# Fitting a minibinder to IMP3

The starting design is a 66-residue minibinder whose two helices, joined by a loop, lie against a mostly helical surface of the eukaryotic U3 small nucleolar ribonucleoprotein protein IMP3. All structures and binding outcomes here are computed, not measured.

Target sequence: MLPPRRQGRLQEVQWDILMVQKQVSIIKQMDPRDPFRIQMTDMLLDKLYNMGLISTNKSLVKCEKLSVSSFCRRRLATVMKKIKMTEHLKEAVTYIQQGHVRVGPDVVTDPAYLVTRNMEDLITWVDSSKIKKKVIEYNDAFDDFDAMA

Starting binder: MSDSDEELERAFERARERMEEVDDSNSNPLERLSVLISIFEEVFRAYQRLKRRDRRDRDRRDRDDR

On binder helix 1, L8, F12 and R16 cover the patch around target F36 and M43, while D23 forms a salt bridge with target K47. Helix 2 lays L30, L33, L36, I37, F40, F44 and Y47 along a methionine-rich surface, and its E41 pairs with target K22.

Each step makes a substitution in the template, meaning the best design so far. Residues belong to the binder unless marked as the target's.

## The loop and helix 2

Q: Would N28L strengthen the binder's grip on the target?

A: No, it weakens the predicted grip. In the loop, N28 hydrogen-bonds to the backbone of target L114. Leucine cannot make that bond and rests against target Y113 instead, while L30 loses touch with target R74, V115 and T116. Losing the polar anchor probably unsettles this corner, outweighing gains such as a hydrogen bond from S34 to target D16.

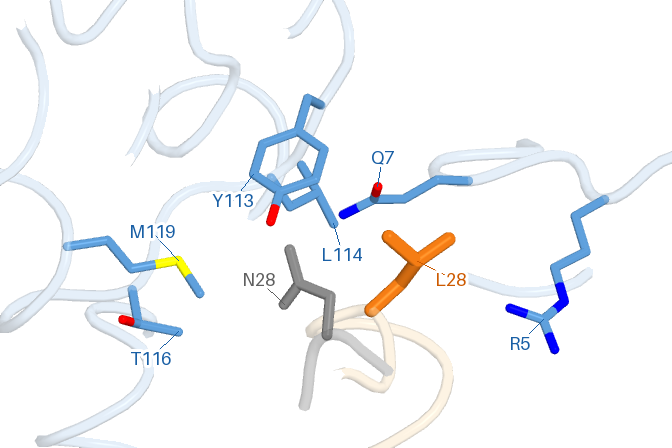
N28L near target Y113, L114 and T116, with the old side chain gray, the new one orange and target residues blue. Here and below, any dashes link polar atoms that lie close in one sampled model; only those that persist from model to model count as bonds in the text.

Q: Where does the P29K variant stand relative to the template?

A: Far behind in predicted binding. P29 begins helix 2 and only grazes target M51, T116 and M119. The lysine variant cannot be placed reliably on the target, so there are no new contacts to interpret. Proline often suits the first turn of a helix, and its value may lie in shaping the backbone.

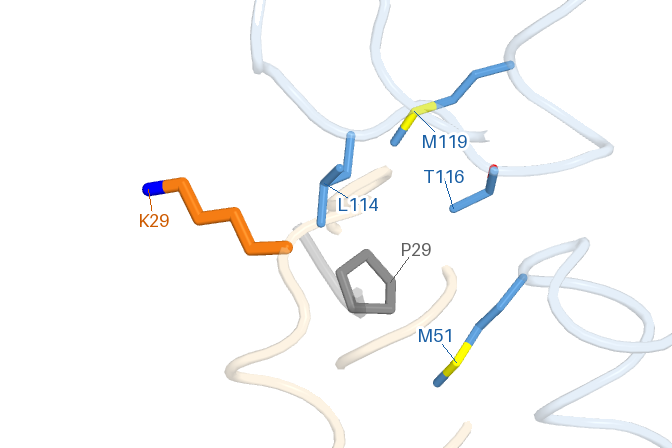
P29K laid onto the earlier design's pose, beside target M51, L114, T116 and M119.

Q: Is the L30F variant a weaker or stronger partner for the target?

A: Apparently neither, as modelled. Near the start of helix 2, L30 nestles among target M51, L53, R74, L114, V115 and T116. Phenylalanine keeps these neighbours and adds target F71, while L33 loses target V20. The site seems to accept a larger hydrophobic group without rewarding it, and leucine stays.

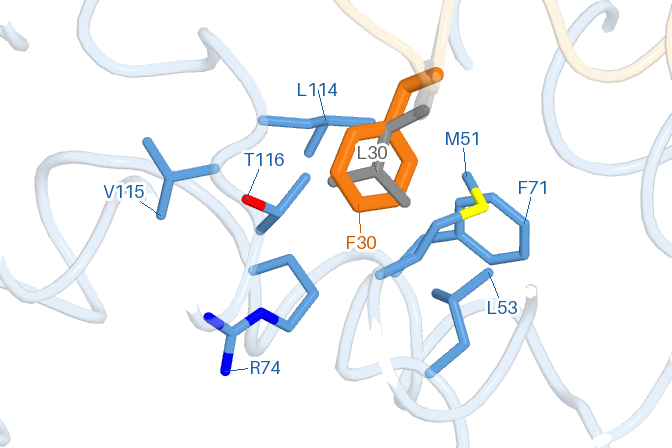
L30F among target M51, L53, F71, R74 and L114.

Q: Would R63G tighten the binder's hold?

A: No, predicted binding stays roughly where it was. Position 63 lies at the far end of helix 2, where neither arginine nor glycine makes lasting contact with the target, which probably explains the indifference. L33 again loses target V20, and the template is unchanged.

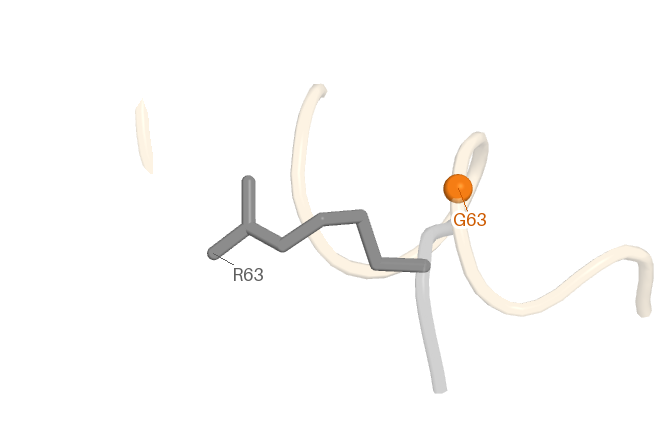
R63G, with the old binder laid onto the new pose and no target residue close enough to draw.

Q: How does the R32Q variant compare with the template?

A: It comes out ahead in predicted binding and becomes the template. R32, on helix 2, has no stable target partner, whereas glutamine hydrogen-bonds to target K47 and lies against target K47 and M51. A neutral amide plausibly suits the neighbourhood of a lysine better than another positive charge does.

The binder also shifts. A15 meets target M43, and hydrogen bonds form from R16 to target Q39 and from S27 to target Y113. Meanwhile N28 gives up its bond to target L114, and L30 leaves target M51 and L53.

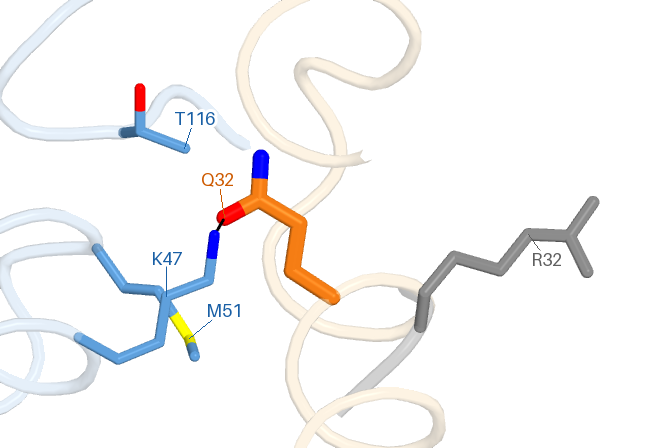
R32Q beside target K47, M51 and T116.

## Around target F36 and M40

Q: Does L8A make the binder a weaker or stronger partner?

A: Weaker, the prediction suggests. L8 on helix 1 leans against target F36. Alanine still reaches that ring but offers much less nonpolar surface, a likely reason for the decline. Elsewhere, F40 gains target M43 and L44, but the hydrogen bonds from R16 to target Q39 and from S34 to target D16 disappear.

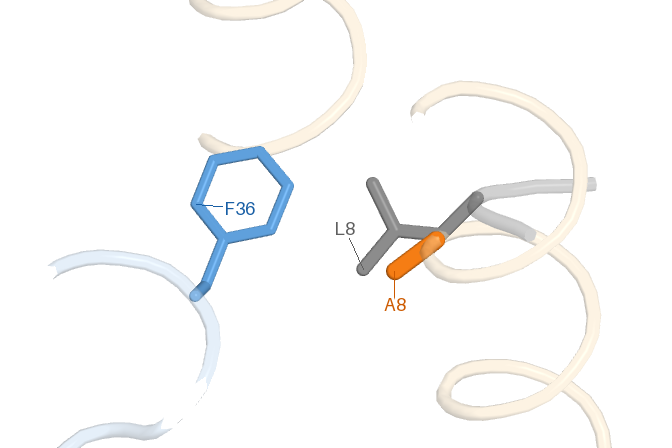
L8A next to target F36.

Q: Would F40L strengthen how the binder grips the target?

A: Yes, predicted binding strengthens greatly, and the template now carries R32Q+F40L. In the middle of helix 2, F40 touches target Q23, I27 and M40. Leucine sits instead among target M40, M43 and L44, a wholly nonpolar set.

The pose shifts, bringing D5 and E9 onto target F36 and R16 onto target M43, while F12 leaves target M43 and S27 releases target Y113 and M119. The smaller side chain may fit between the methionines better than a rigid ring, letting both helices settle.

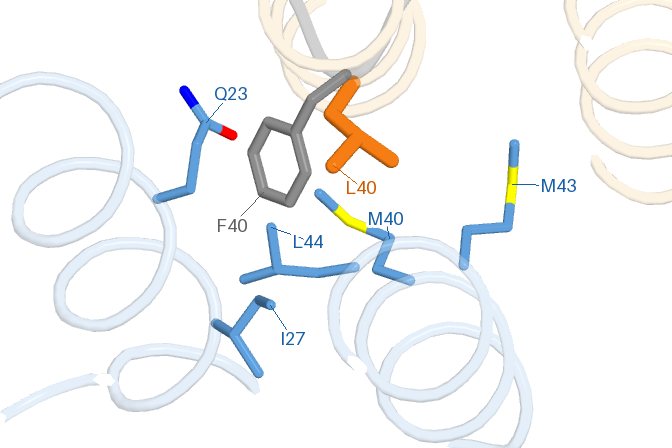
F40L among target Q23, I27, M40, M43 and L44.

## Where the loop meets helix 2

Q: Where does P29Y place the binder relative to the template?

A: Behind it in computed binding. In this template P29 rests on target M51 and T116. Tyrosine keeps both, hydrogen-bonds to the backbone of target M51, and reaches target L53, F71, R74, L114 and V115. However, D5 and E9 lose target F36, and R16 loses target M43. The local gain seems to come at the expense of helix 1's seating.

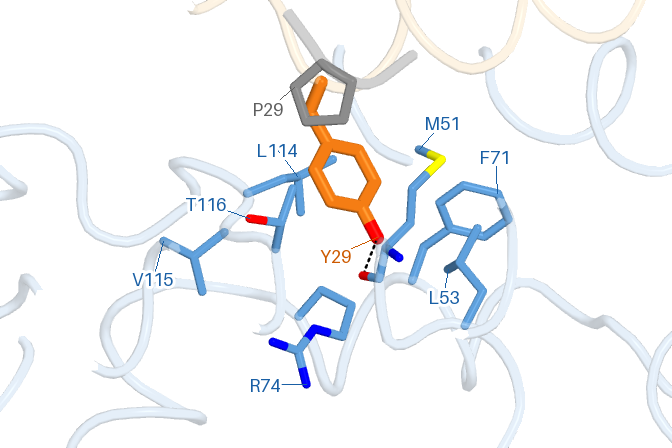
P29Y among target M51, L53, F71, R74 and T116.

Q: Is the P29I variant a weaker or stronger partner?

A: Much weaker, as modelled. Isoleucine reaches the same target residues as tyrosine, without the hydrogen bond. The binder moves, and D5, E9 and R16 lose the same contacts. Charged, aromatic and branched replacements have all fallen behind, which suggests that proline's compact shape and backbone constraint matter more than extra contact.

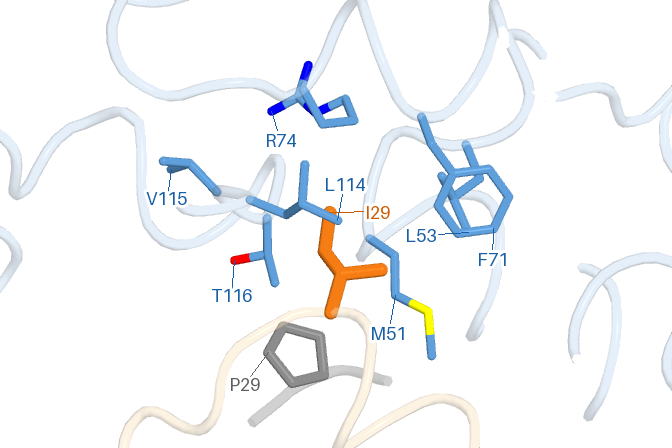
P29I among target M51, F71, L114, V115 and T116.

Q: Would N28S improve the grip?

A: No, the predicted grip is about the same, so asparagine stays. Neither loop residue holds a steady contact with the target. L36 gains target L44 and L40 gains target Q23, while D5 leaves target F36 and Q32 lies less closely against target K47. Unlike N28L, this step comes after the bond to target L114 has gone, so there may be little left to lose.

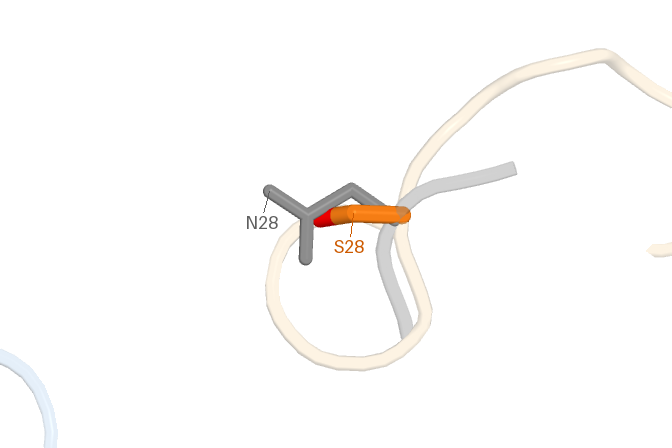
N28S in the loop, with no target residue close enough to draw.

Q: Where does the L30K variant stand against the template?

A: Behind, by prediction. L30 now touches target F71 and L114. Lysine keeps target L114 and forms a salt bridge with target E12, but gives up target F71, and E9 slips off target F36. Since phenylalanine was tolerated earlier, the position appears to prefer a hydrophobic group, which the new charge pair does not replace.

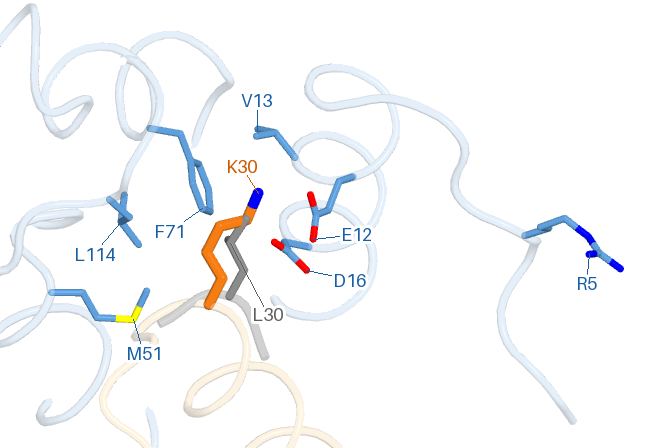
L30K near target E12, F71 and L114.

## Polar positions and helix 1

Q: Does D23E give a weaker or stronger partner?

A: Apparently neither, in the prediction, and aspartate stays. Both acids form a salt bridge from helix 1 to target K47, whose flexible side chain can presumably accommodate either length. F12 regains target M43 and binder K51 pairs with target D34, while Q32 loses some contact with target K47.

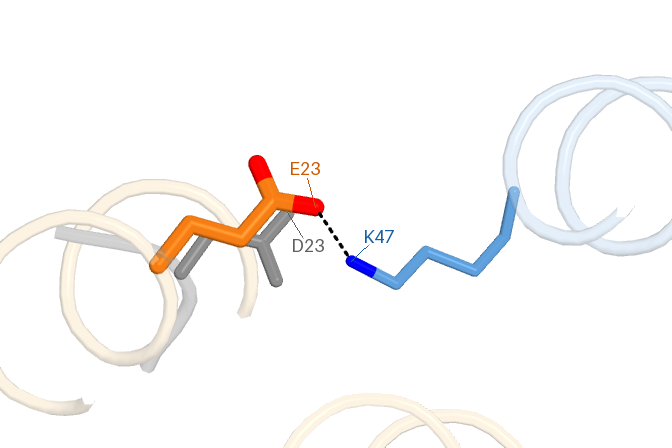
D23E beside target K47.

Q: Would E31T strengthen the binder's hold?

A: No, computed binding hardly moves, and the template stands. E31 on helix 2 forms a salt bridge with target R5, whereas threonine finds no lasting partner. E9 also loses target F36. The bridge may be worth little because target R5 lies in a loop and water competes for both charges.

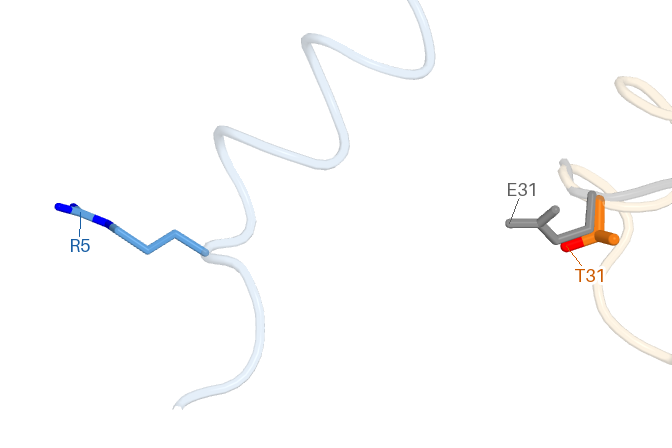
E31T beside target R5.

Q: How does the E20N variant compare with the template?

A: It is level in predicted binding and is not carried forward. Neither side chain at this helix 1 position engages the target steadily, and no other contacts change. The negative charge here seems dispensable.

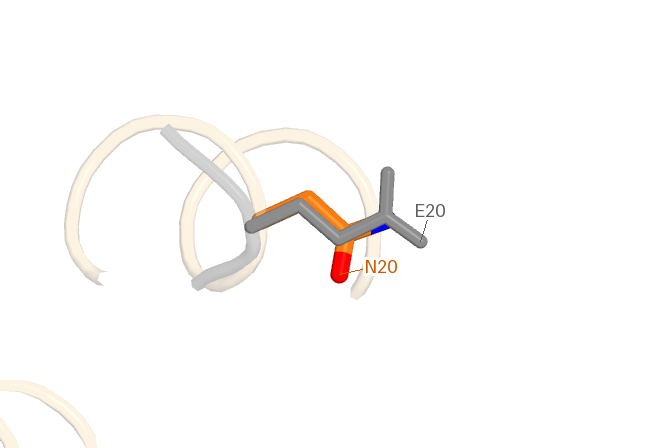
E20N, with no target residue near enough to be shown.

Q: Is the R16M variant a weaker or stronger partner?

A: Weaker, it appears from the prediction. R16 on helix 1 lies against target M43, and so does methionine, but D5 loses target F36 and F44 loses target M40. The local contacts do not explain the decline, though those distant losses may reflect a small change in seating.

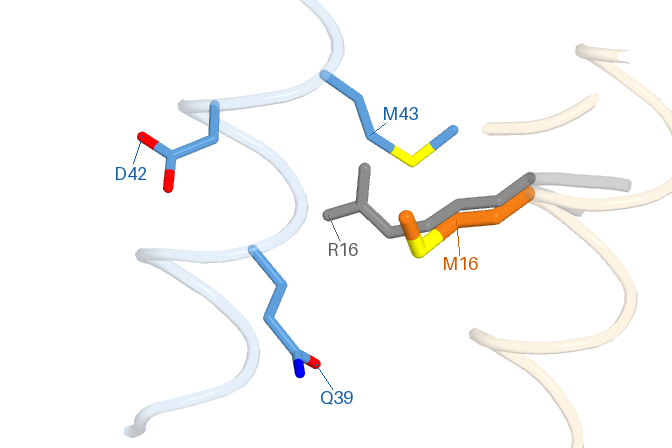
R16M near target Q39, D42 and M43.

Q: Would D5I tighten the grip on the target?

A: No, it loosens the predicted grip. Near the start of helix 1, D5 rests against target F36, while isoleucine only brushes it. A branched side chain may fit poorly here, and aspartate generally suits the beginning of a helix better. An aromatic neighbour does not guarantee that a hydrophobic substitution will help.

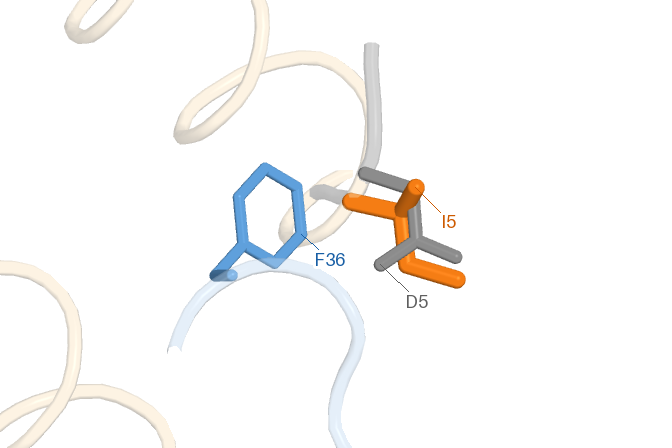
D5I next to target F36.

Q: Where does E9Q leave the binder relative to the template?

A: Level in predicted binding, so glutamate stays. E9 on helix 1 touches target F36, whereas glutamine hydrogen-bonds to target Q39. One modest interaction apparently replaces another of similar worth.

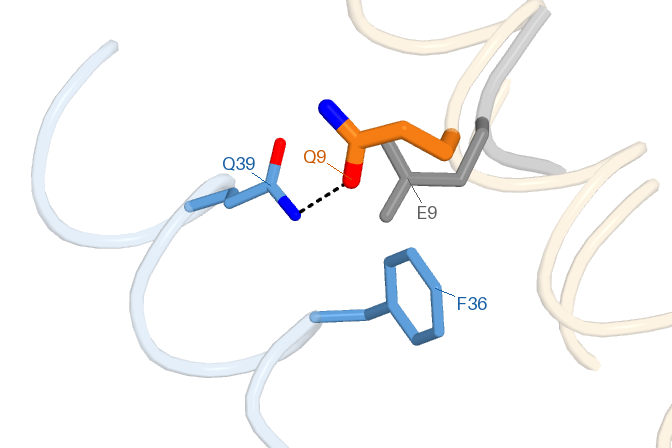
E9Q beside target F36 and Q39.

## The whole interface

The best design is R32Q+F40L. It is predicted to bind far better than the start, and its interface is modelled with confidence.

Final binder: MSDSDEELERAFERARERMEEVDDSNSNPLEQLSVLISILEEVFRAYQRLKRRDRRDRDRRDRDDR

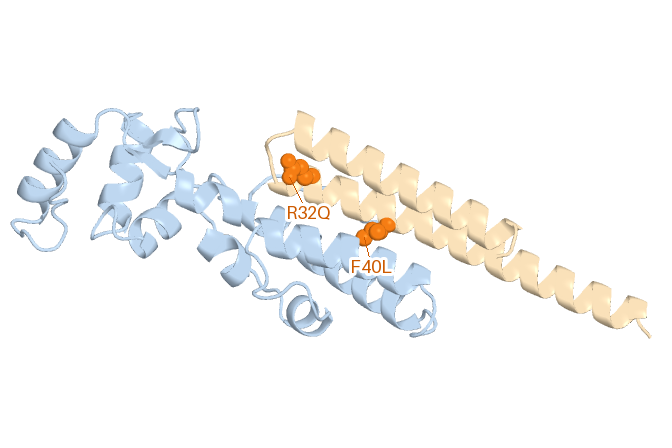
The final complex, with the target pale blue, the binder pale orange and the substituted side chains Q32 and L40 as orange spheres.

The predictions favor a hydrophobic stripe along helix 2, made of L30, L33, L36, I37, L40, F44 and Y47. Position 40 does much better with leucine than phenylalanine beside target M40, M43 and L44, while position 30 accepts either. Beside target K47, they favor neutral glutamine over arginine at 32 and accept either acid at 23. E41 pairs with target K22 and Q23, although no step tests it.

On helix 1, the modelled interface uses D5, L8 and F12 around target F36, with R16 against target M43. Positions 9, 20, 31 and 63 tolerate the substitutions tried. The predictions argue against replacing P29, shrinking L8 to alanine, putting lysine at 30, or swapping the polar residues at 5, 16 and 28 for the hydrophobic ones tried. They favor side chains that let both helices sit well together, even over those that touch more of the target locally.